The target is a plasmid stabilization system protein from Cytophagales.

Target sequence: MQYHFEVKEEAADEISDAFTWYEGQKEGLGVEFVNLLEGYFNRITENPLLYPIGSGEERVAVLKRFPYKVVYGIEKETIVVYAVFHTSRNPEDLER

Starting minibinder sequence: MLREIIEEFLKRLERTGGGSAKVLIAFLKTELKKPEGEGVERRIRNLRAMIKHFKEKNPDHSGDFDELEEKLEEIYRRLKR

Backbone model:
């Protein structure tokens, strides 16, 4: 059960922005964010169905400690991360 | 200068393939898109922290990144002067 793993450009940009933001708040905090996020990506890779469906066929993992969520789906044999963004944002804005 | 280091870092990470590098790979691809001269000191500091963290989590691959750390440290020193 080996899935390919892809991070969409928008999600990658969001990761970079979040890291930069947290490092601006406290040195090392961005590294903590990336480390935690990596754990979620690993769990998704091991079991893509682990986290609940949020909208349509997209699944949502809500991060602990940080107000962010991972929106992903399964396209054929590839896990695709569509977004990594702040949980206070309206979920309906993501469908745009 | 910074772009070349980021490109090499990406290449080495993709070669190791099996570690917890997916987020770091995504981060570095975004860094390649940024203007070379913008935020250089901050970006170097961030890259050094990320490499250090990766090496701590992946001791079997630690030596593969020593050269990149040294290159980043040298660039950082030049910018501080």
């Amino acid at each position: 059960m080996q899935y390919h793993f892809e991070v969409k450009e928008e999600a990658a940009d969001e990761i970079s922005d979040a890291f930069t933001w947290y490092e601006g708040q406290k040195e090392g905090l961005g590294v903590e964010f990336v480390n935690l996020l990596e754990g979620y990506f690993n769990r998704i890779t091991e079991n893509p169905l682990l986290y609940p469906i949020g909208s349509g066929e997209e699944r949502v993992a809500v991060l602990k400690r940080f107000p962010y969520k991972v929106v992903y789906g399964i396209e054929k044999e590839t896990i695709v991360v569509y977004a990594v963004f702040h949980t206070s944002r309206n979920p309906e804005d993501l469908e745009r | 200068m910074l772009r070349e280091i980021i490109e090499e870092f990406l290449k080495r990470l993709e070669r190791t393939g099996g570690g917890s590098a997916k987020v770091l790979i995504a981060f570095l691809k975004t860094e390649l898109k940024k203007p070379e001269g913008e935020g250089v000191e901050r970006r170097i500091r961030n890259l050094r922290a990320m490499i250090k963290h990766f090496k701590e989590k992946n001791p079997d691959h630690s030596g593969d990144f020593d050269e990149l750390e040294e290159k980043l440290e040298e660039i950082y020193r030049r910018l501080k002067r």

All structures here are predictions, and each effect on binding is inferred from a computed interface score rather than measured.

Trial 1 changes binder Leu24 to Asp and Met50 to Gln, and the predicted effect is strongly negative. Met50, on helix 3, packs against target Phe19 and Val34, whereas Gln keeps no lasting contact. Position 24 only grazes the target as either residue. Lost hydrophobic packing is a likely cause, although Asp24 may contribute. The starting design remains the current lead.

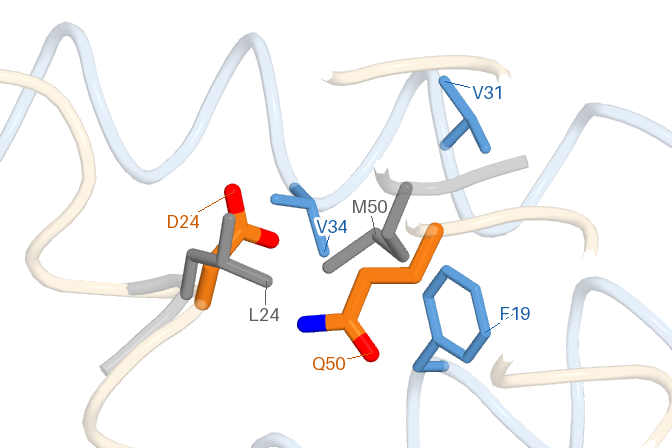
Met50 to Gln and Leu24 to Asp near target Phe19, Val31 and Val34, with old side chains gray, new ones orange and target residues blue. Throughout, dashed lines are the polar contacts of just the one model drawn; a bond that most other predictions lack is treated as absent in the text.

In trial 2, Lys22 to Gln and Arg42 to Leu leave the score essentially unchanged, and neither is kept. Gln22, on helix 2, rests on target Phe5 as Lys did, suggesting that this contact needs no charge. Position 42 stays at the fringe, near target Thr20.

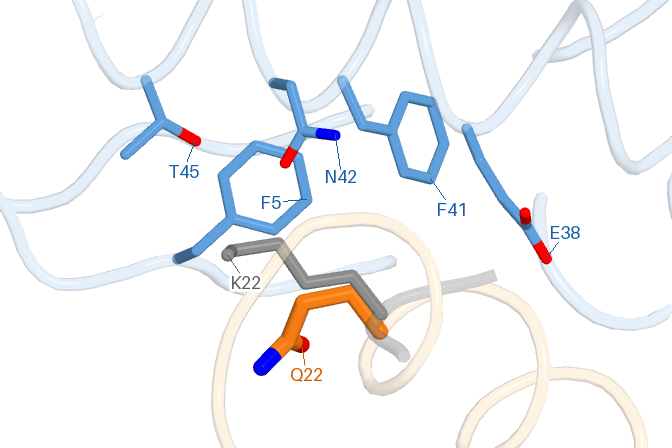
Lys22 to Gln beside target Phe5, Phe41 and their neighbors.

Trial 3, Ala21 to Thr with Ala49 to Ser, is also neutral by the score and is not adopted. Thr21 loses a marginal contact with target Glu38, and Ser49 only brushes target Phe19, Glu23 and Val31.

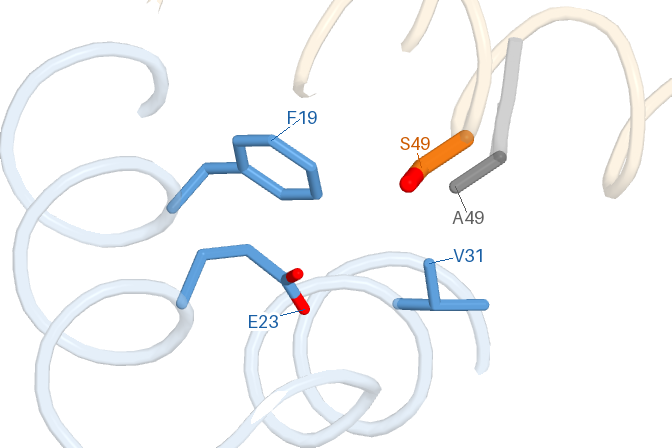
Ala49 to Ser near target Phe19, Glu23 and Val31.

Trial 4 combines Lys33 to Arg with Asn46 to Thr and is expected to hurt, so both are dropped. Arg33 preserves the salt bridges to target Glu9 and Asp13, and Thr46 still lies against target Phe19. Binder Thr30 stops packing on target Asp13, but new contacts form elsewhere, leaving the decline without a clear explanation.

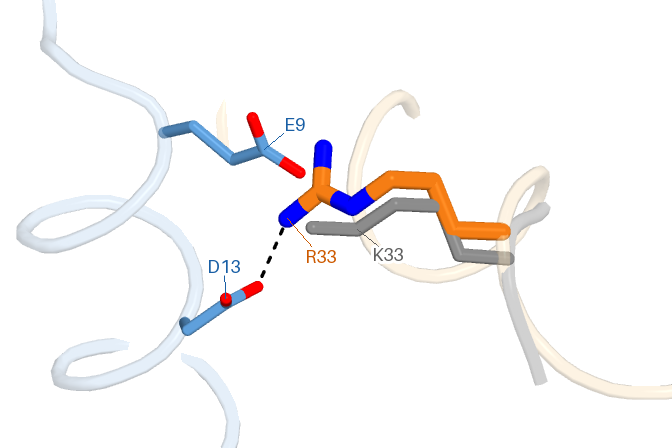
Lys33 to Arg facing target Glu9 and Asp13.

With Val23 to Glu and Ala26 to Met, trial 5 is far inferior by the score and is discarded. The complex can no longer be modelled reliably. In the current lead, Val23 sits among target Val34, Leu37, Glu38 and Phe41, and Ala26 fits against target Val7 and Ala12. A carboxylate in that largely hydrophobic site, or a long side chain in place of alanine, could each disrupt the fit.

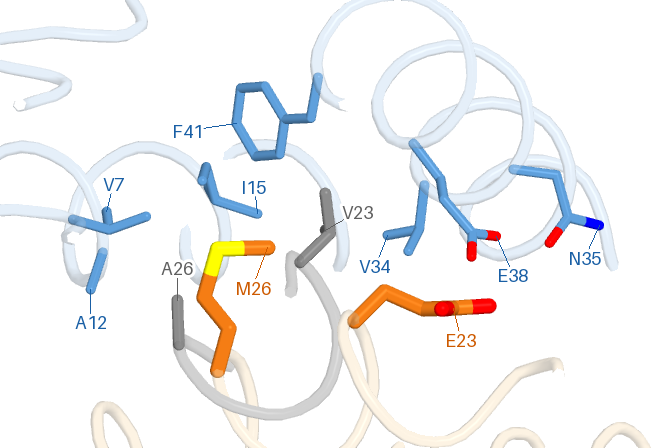
Val23 to Glu and Ala26 to Met among target residues including Val7, Ala12, Val34 and Phe41.

Trial 6 changes Asn46 to Leu and Met50 to Phe, giving what is expected to be a weaker binder. Both positions still pack on target Phe19, and Phe50 retains target Val34. On helix 2, however, Ala26 loses target Ala12, while Thr30 and Lys33 lose side-chain bonds to target Asp13. The bulkier pair may shift the binder, and it is not retained.

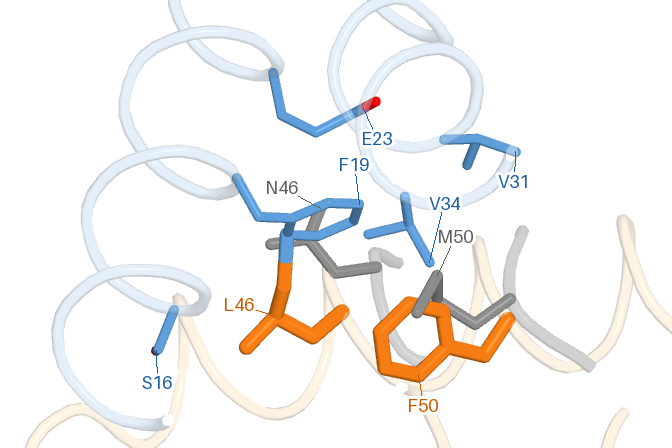
Met50 to Phe and Asn46 to Leu around target Phe19 and Val34.

For Lys22 to Ile with Lys33 to Arg in trial 7, the predicted effect is positive. Ile22 packs on target Phe41 as well as Phe5, an aromatic surface suited to a branched hydrophobic residue. Arg33 keeps the salt bridge to target Asp13 and trades the one to target Glu9 for a backbone hydrogen bond. Binder Lys57 also gains a salt bridge to target Glu38. Since Arg33 appeared in the inferior trial 4, Ile22 is a plausible source of the gain, but it is not tested alone. This design becomes the current lead.

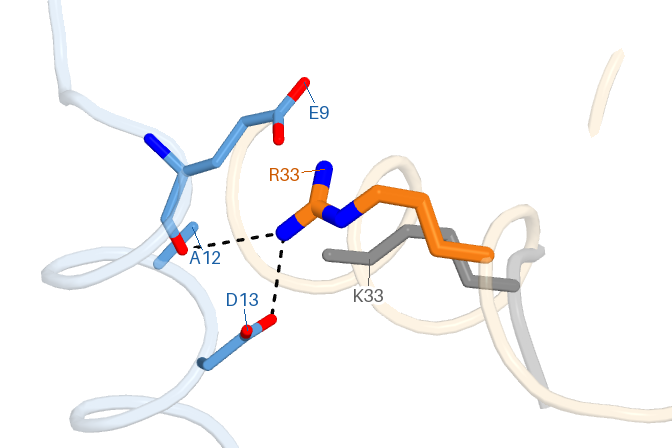
Lys33 to Arg beside target Glu9, Ala12 and Asp13.

Trial 8 introduces Ser20 to Asn, Asn46 to Ser and Lys57 to Ile, which together are expected to hurt substantially. Ile57 cannot replace the lysine's hydrogen bond to target Asn35 or its salt bridge to target Glu38. Ser46 loses a hydrogen bond to target Thr20, and Asn20 only skims the Glu38 that Ser20 packed against. The loss of polar contacts probably matters, and all three edits are rejected.

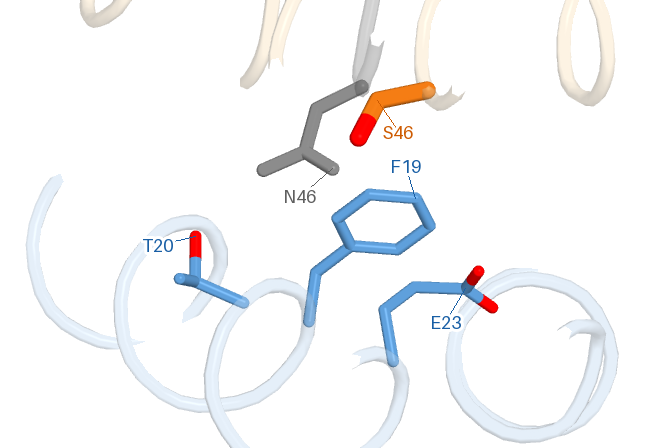
Asn46 to Ser near target Phe19, Thr20 and Glu23.

Ser20 to Lys and Ala49 to Gly make trial 9 much inferior by the score, so the current lead stands. Despite its complementary charge, Lys20 makes only glancing contact with target Glu38, and binder Gly19 loses its backbone hydrogen bond to target Asn42. The start of helix 2 may have little room for a long side chain. Gly49 loses a faint contact with target Phe19 and may also destabilize helix 3.

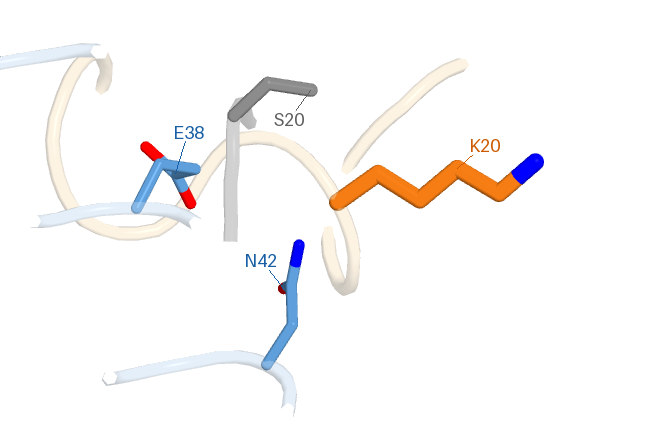
Ser20 to Lys near target Glu38 and Asn42, with the old binder superimposed on the new pose.

Trial 10, Ser20 to Ala with Arg33 to Ile, is expected to yield a weaker binder and is set aside. Ala20 preserves packing on target Glu38. Ile33 still touches target Glu9 but forms neither the hydrogen bond to its backbone nor the salt bridge to target Asp13. This acidic patch appears to favor a basic partner.

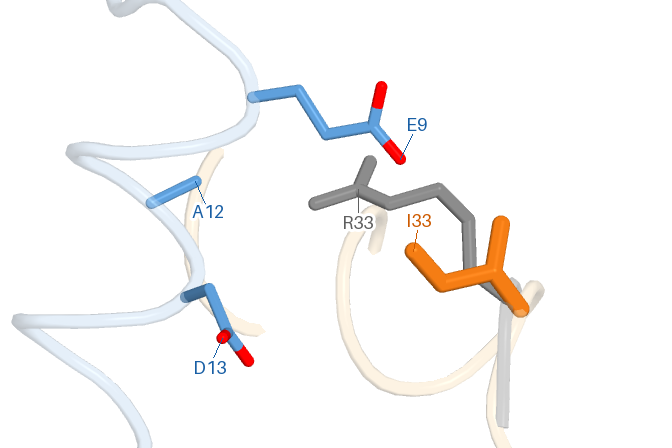
Arg33 to Ile beside target Glu9, Ala12 and Asp13.

Trial 11 brings Phe27 to Tyr, Thr30 to Ser and Ala49 to Val, and the result is superior by the score. Tyr27 maintains aromatic packing on target Ser16 and Phe19. Ser30 gives up hydrogen bonds to the target backbone but keeps the one to the side chain of target Asp13 and packs on target Ala12. Val49 settles against target Phe19, which alanine hardly reached. Fuller coverage of that ring may explain the gain, though the edits cannot be separated. All three enter the current lead.

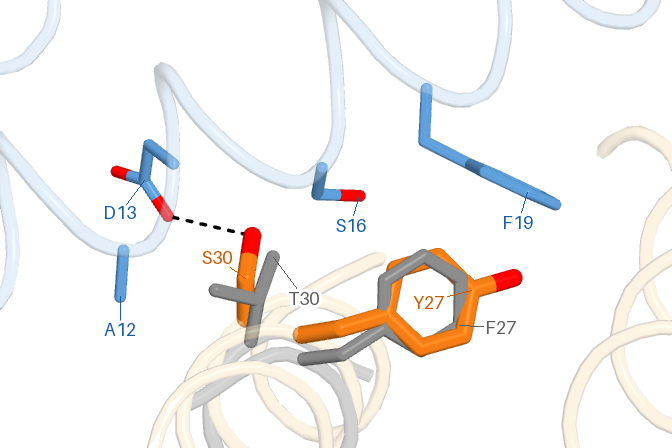
Thr30 to Ser and Phe27 to Tyr against target Ala12, Asp13, Ser16 and Phe19.

In trial 12, Gly17 to Lys and Phe65 to Met are expected to help, and both are carried forward. Neither loop position 17 nor position 65, on helix 4, contacts the target consistently before or after. Binder Gly19 and Ser20 recover contacts with target Asn42 and Glu38 that lapsed in trial 11, suggesting an indirect effect on the start of helix 2.

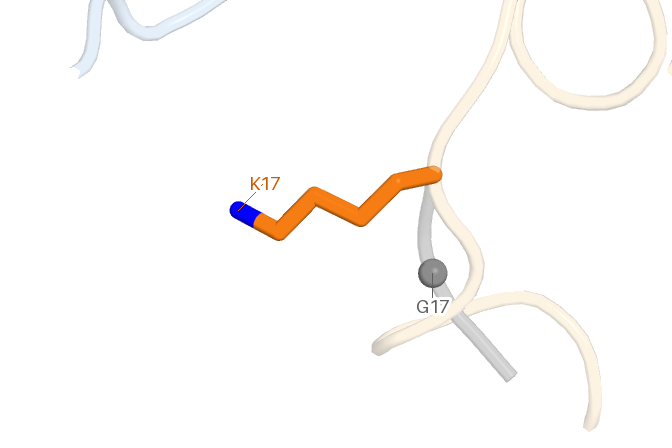
Gly17 to Lys, with the old binder superimposed on the new pose and no target residue close enough to draw.

Trial 13 pairs Ala26 to Leu with Lys57 to Arg, and the predicted effect is sharply negative. Leu26 still contacts target Val7 and Ala12, but binder Gly19, Ser20 and Ser30 lose contacts, as if the extra bulk displaced helix 2. Arg57 keeps the hydrogen bond to target Asn35 but not the salt bridge to target Glu38. Neither edit is kept.

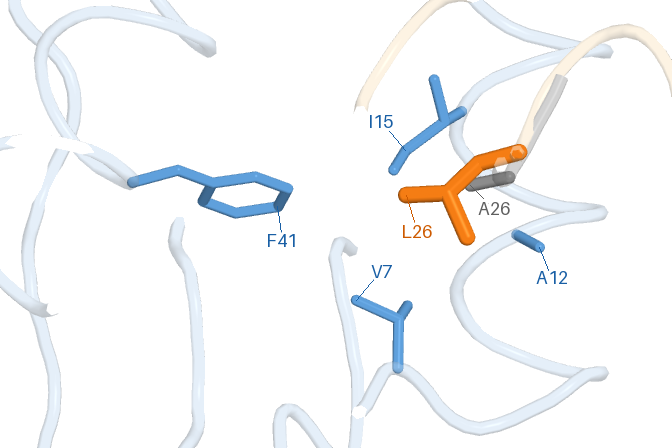
Ala26 to Leu among target Val7, Ala12, Ile15 and Phe41.

With Ile51 to Ala and Glu69 to Asp, trial 14 is expected to be a stronger binder and becomes the current lead. These positions, on helices 3 and 4, have no stable target contact in either form, so the contacts do not explain the gain.

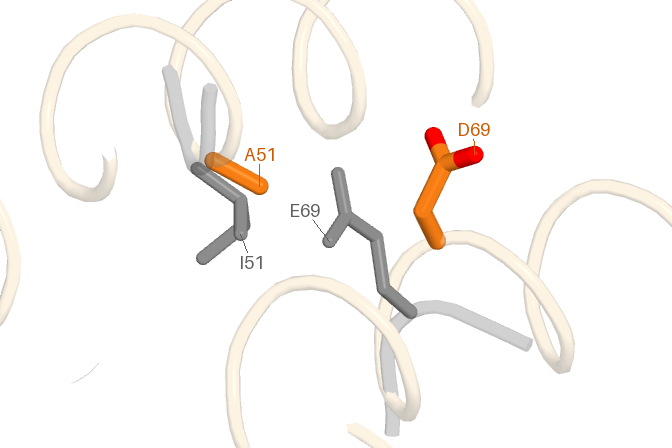
Ile51 to Ala and Glu69 to Asp, with no target residue close enough to draw.

Trial 15 changes Ile22 to Ala and His53 to Arg and is inferior by the score, leaving the current lead in place. Ala22 still touches target Phe5 and Phe41, but offers less hydrophobic surface. Arg53 bonds to target Asn35 and forms a salt bridge with target Glu38, yet loses the histidine's packing on both and on target Val31. The added charge pair apparently does not offset the reduced packing.

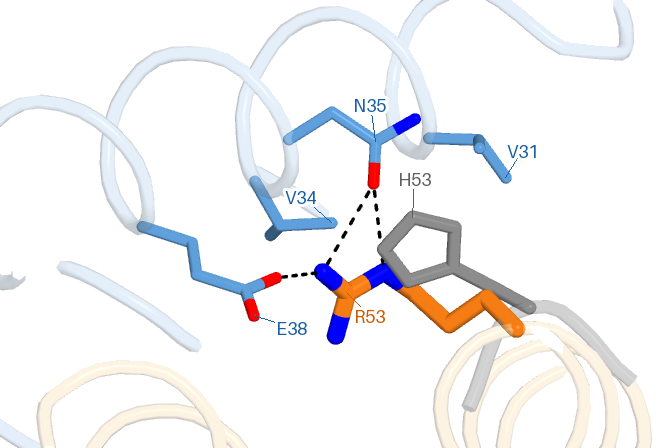
His53 to Arg near target Val31, Val34, Asn35 and Glu38.

Val23 to Leu and Ser30 to Arg, in trial 16, are expected to hurt greatly and are not adopted. Leu23 reaches target Ile15 but loses target Phe41. Arg30 forms salt bridges with target Asp13 and Asp17 but leaves target Ala12, and binder Lys34 loses its hydrogen bond to target Ser16. Either larger side chain may prevent helix 2 from seating closely.

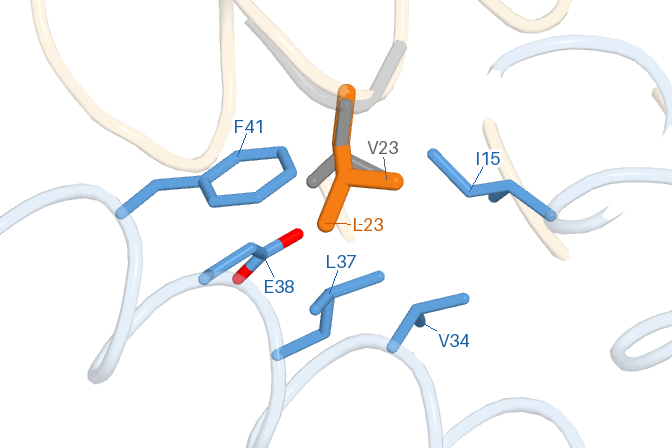
Val23 to Leu among target Ile15, Val34, Leu37, Glu38 and Phe41.

The best design is that of trial 14, which accumulates the edits of trials 7, 11, 12 and 14. It is far superior to the starting design by the score, and its interface is predicted with confidence.

Final sequence: MLREIIEEFLKRLERTKGGSAIVLIAYLKSELRKPEGEGVERRIRNLRVMAKHFKEKNPDHSGDMDELDEKLEEIYRRLKR

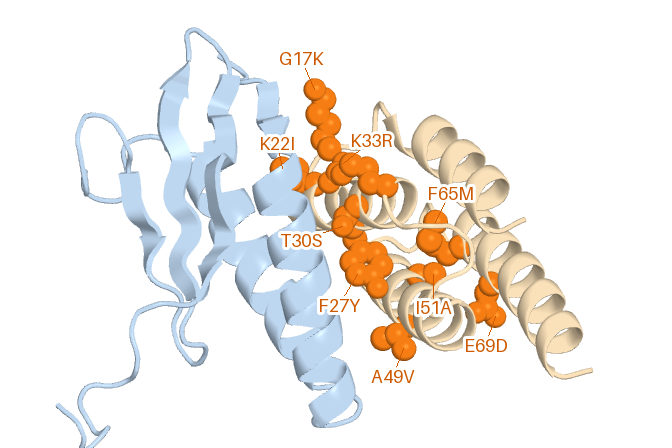
The final complex, with the target pale blue, the binder pale orange and side chains that differ from the start as orange spheres.

The predictions favor a binder whose helix 2 lies close against the target's hydrophobic surface, although every trial combines edits and single-position preferences remain inferences. On that helix, they favor Ile22 against target Phe5 and Phe41, compact Val23 among target Val34, Leu37 and Phe41, and small Ala26 against target Val7 and Ala12. Target Phe19 is best covered by an aromatic residue at binder position 27, together with Asn46, Val49 and Met50 from helix 3.

Around this core, the favored polar contacts are binder Ser30 and a basic residue at 33 with target Asp13 and Glu9, and binder His53 and Lys57 with target Asn35 and Glu38. Serine is preferred at binder position 20. The predictions argue against larger side chains at binder positions 20, 23, 26 and 30, a charge at 23, a polar or aromatic replacement for Met50, and hydrophobic residues at 33 or 57. New salt bridges are not expected to help when they come at the cost of close packing.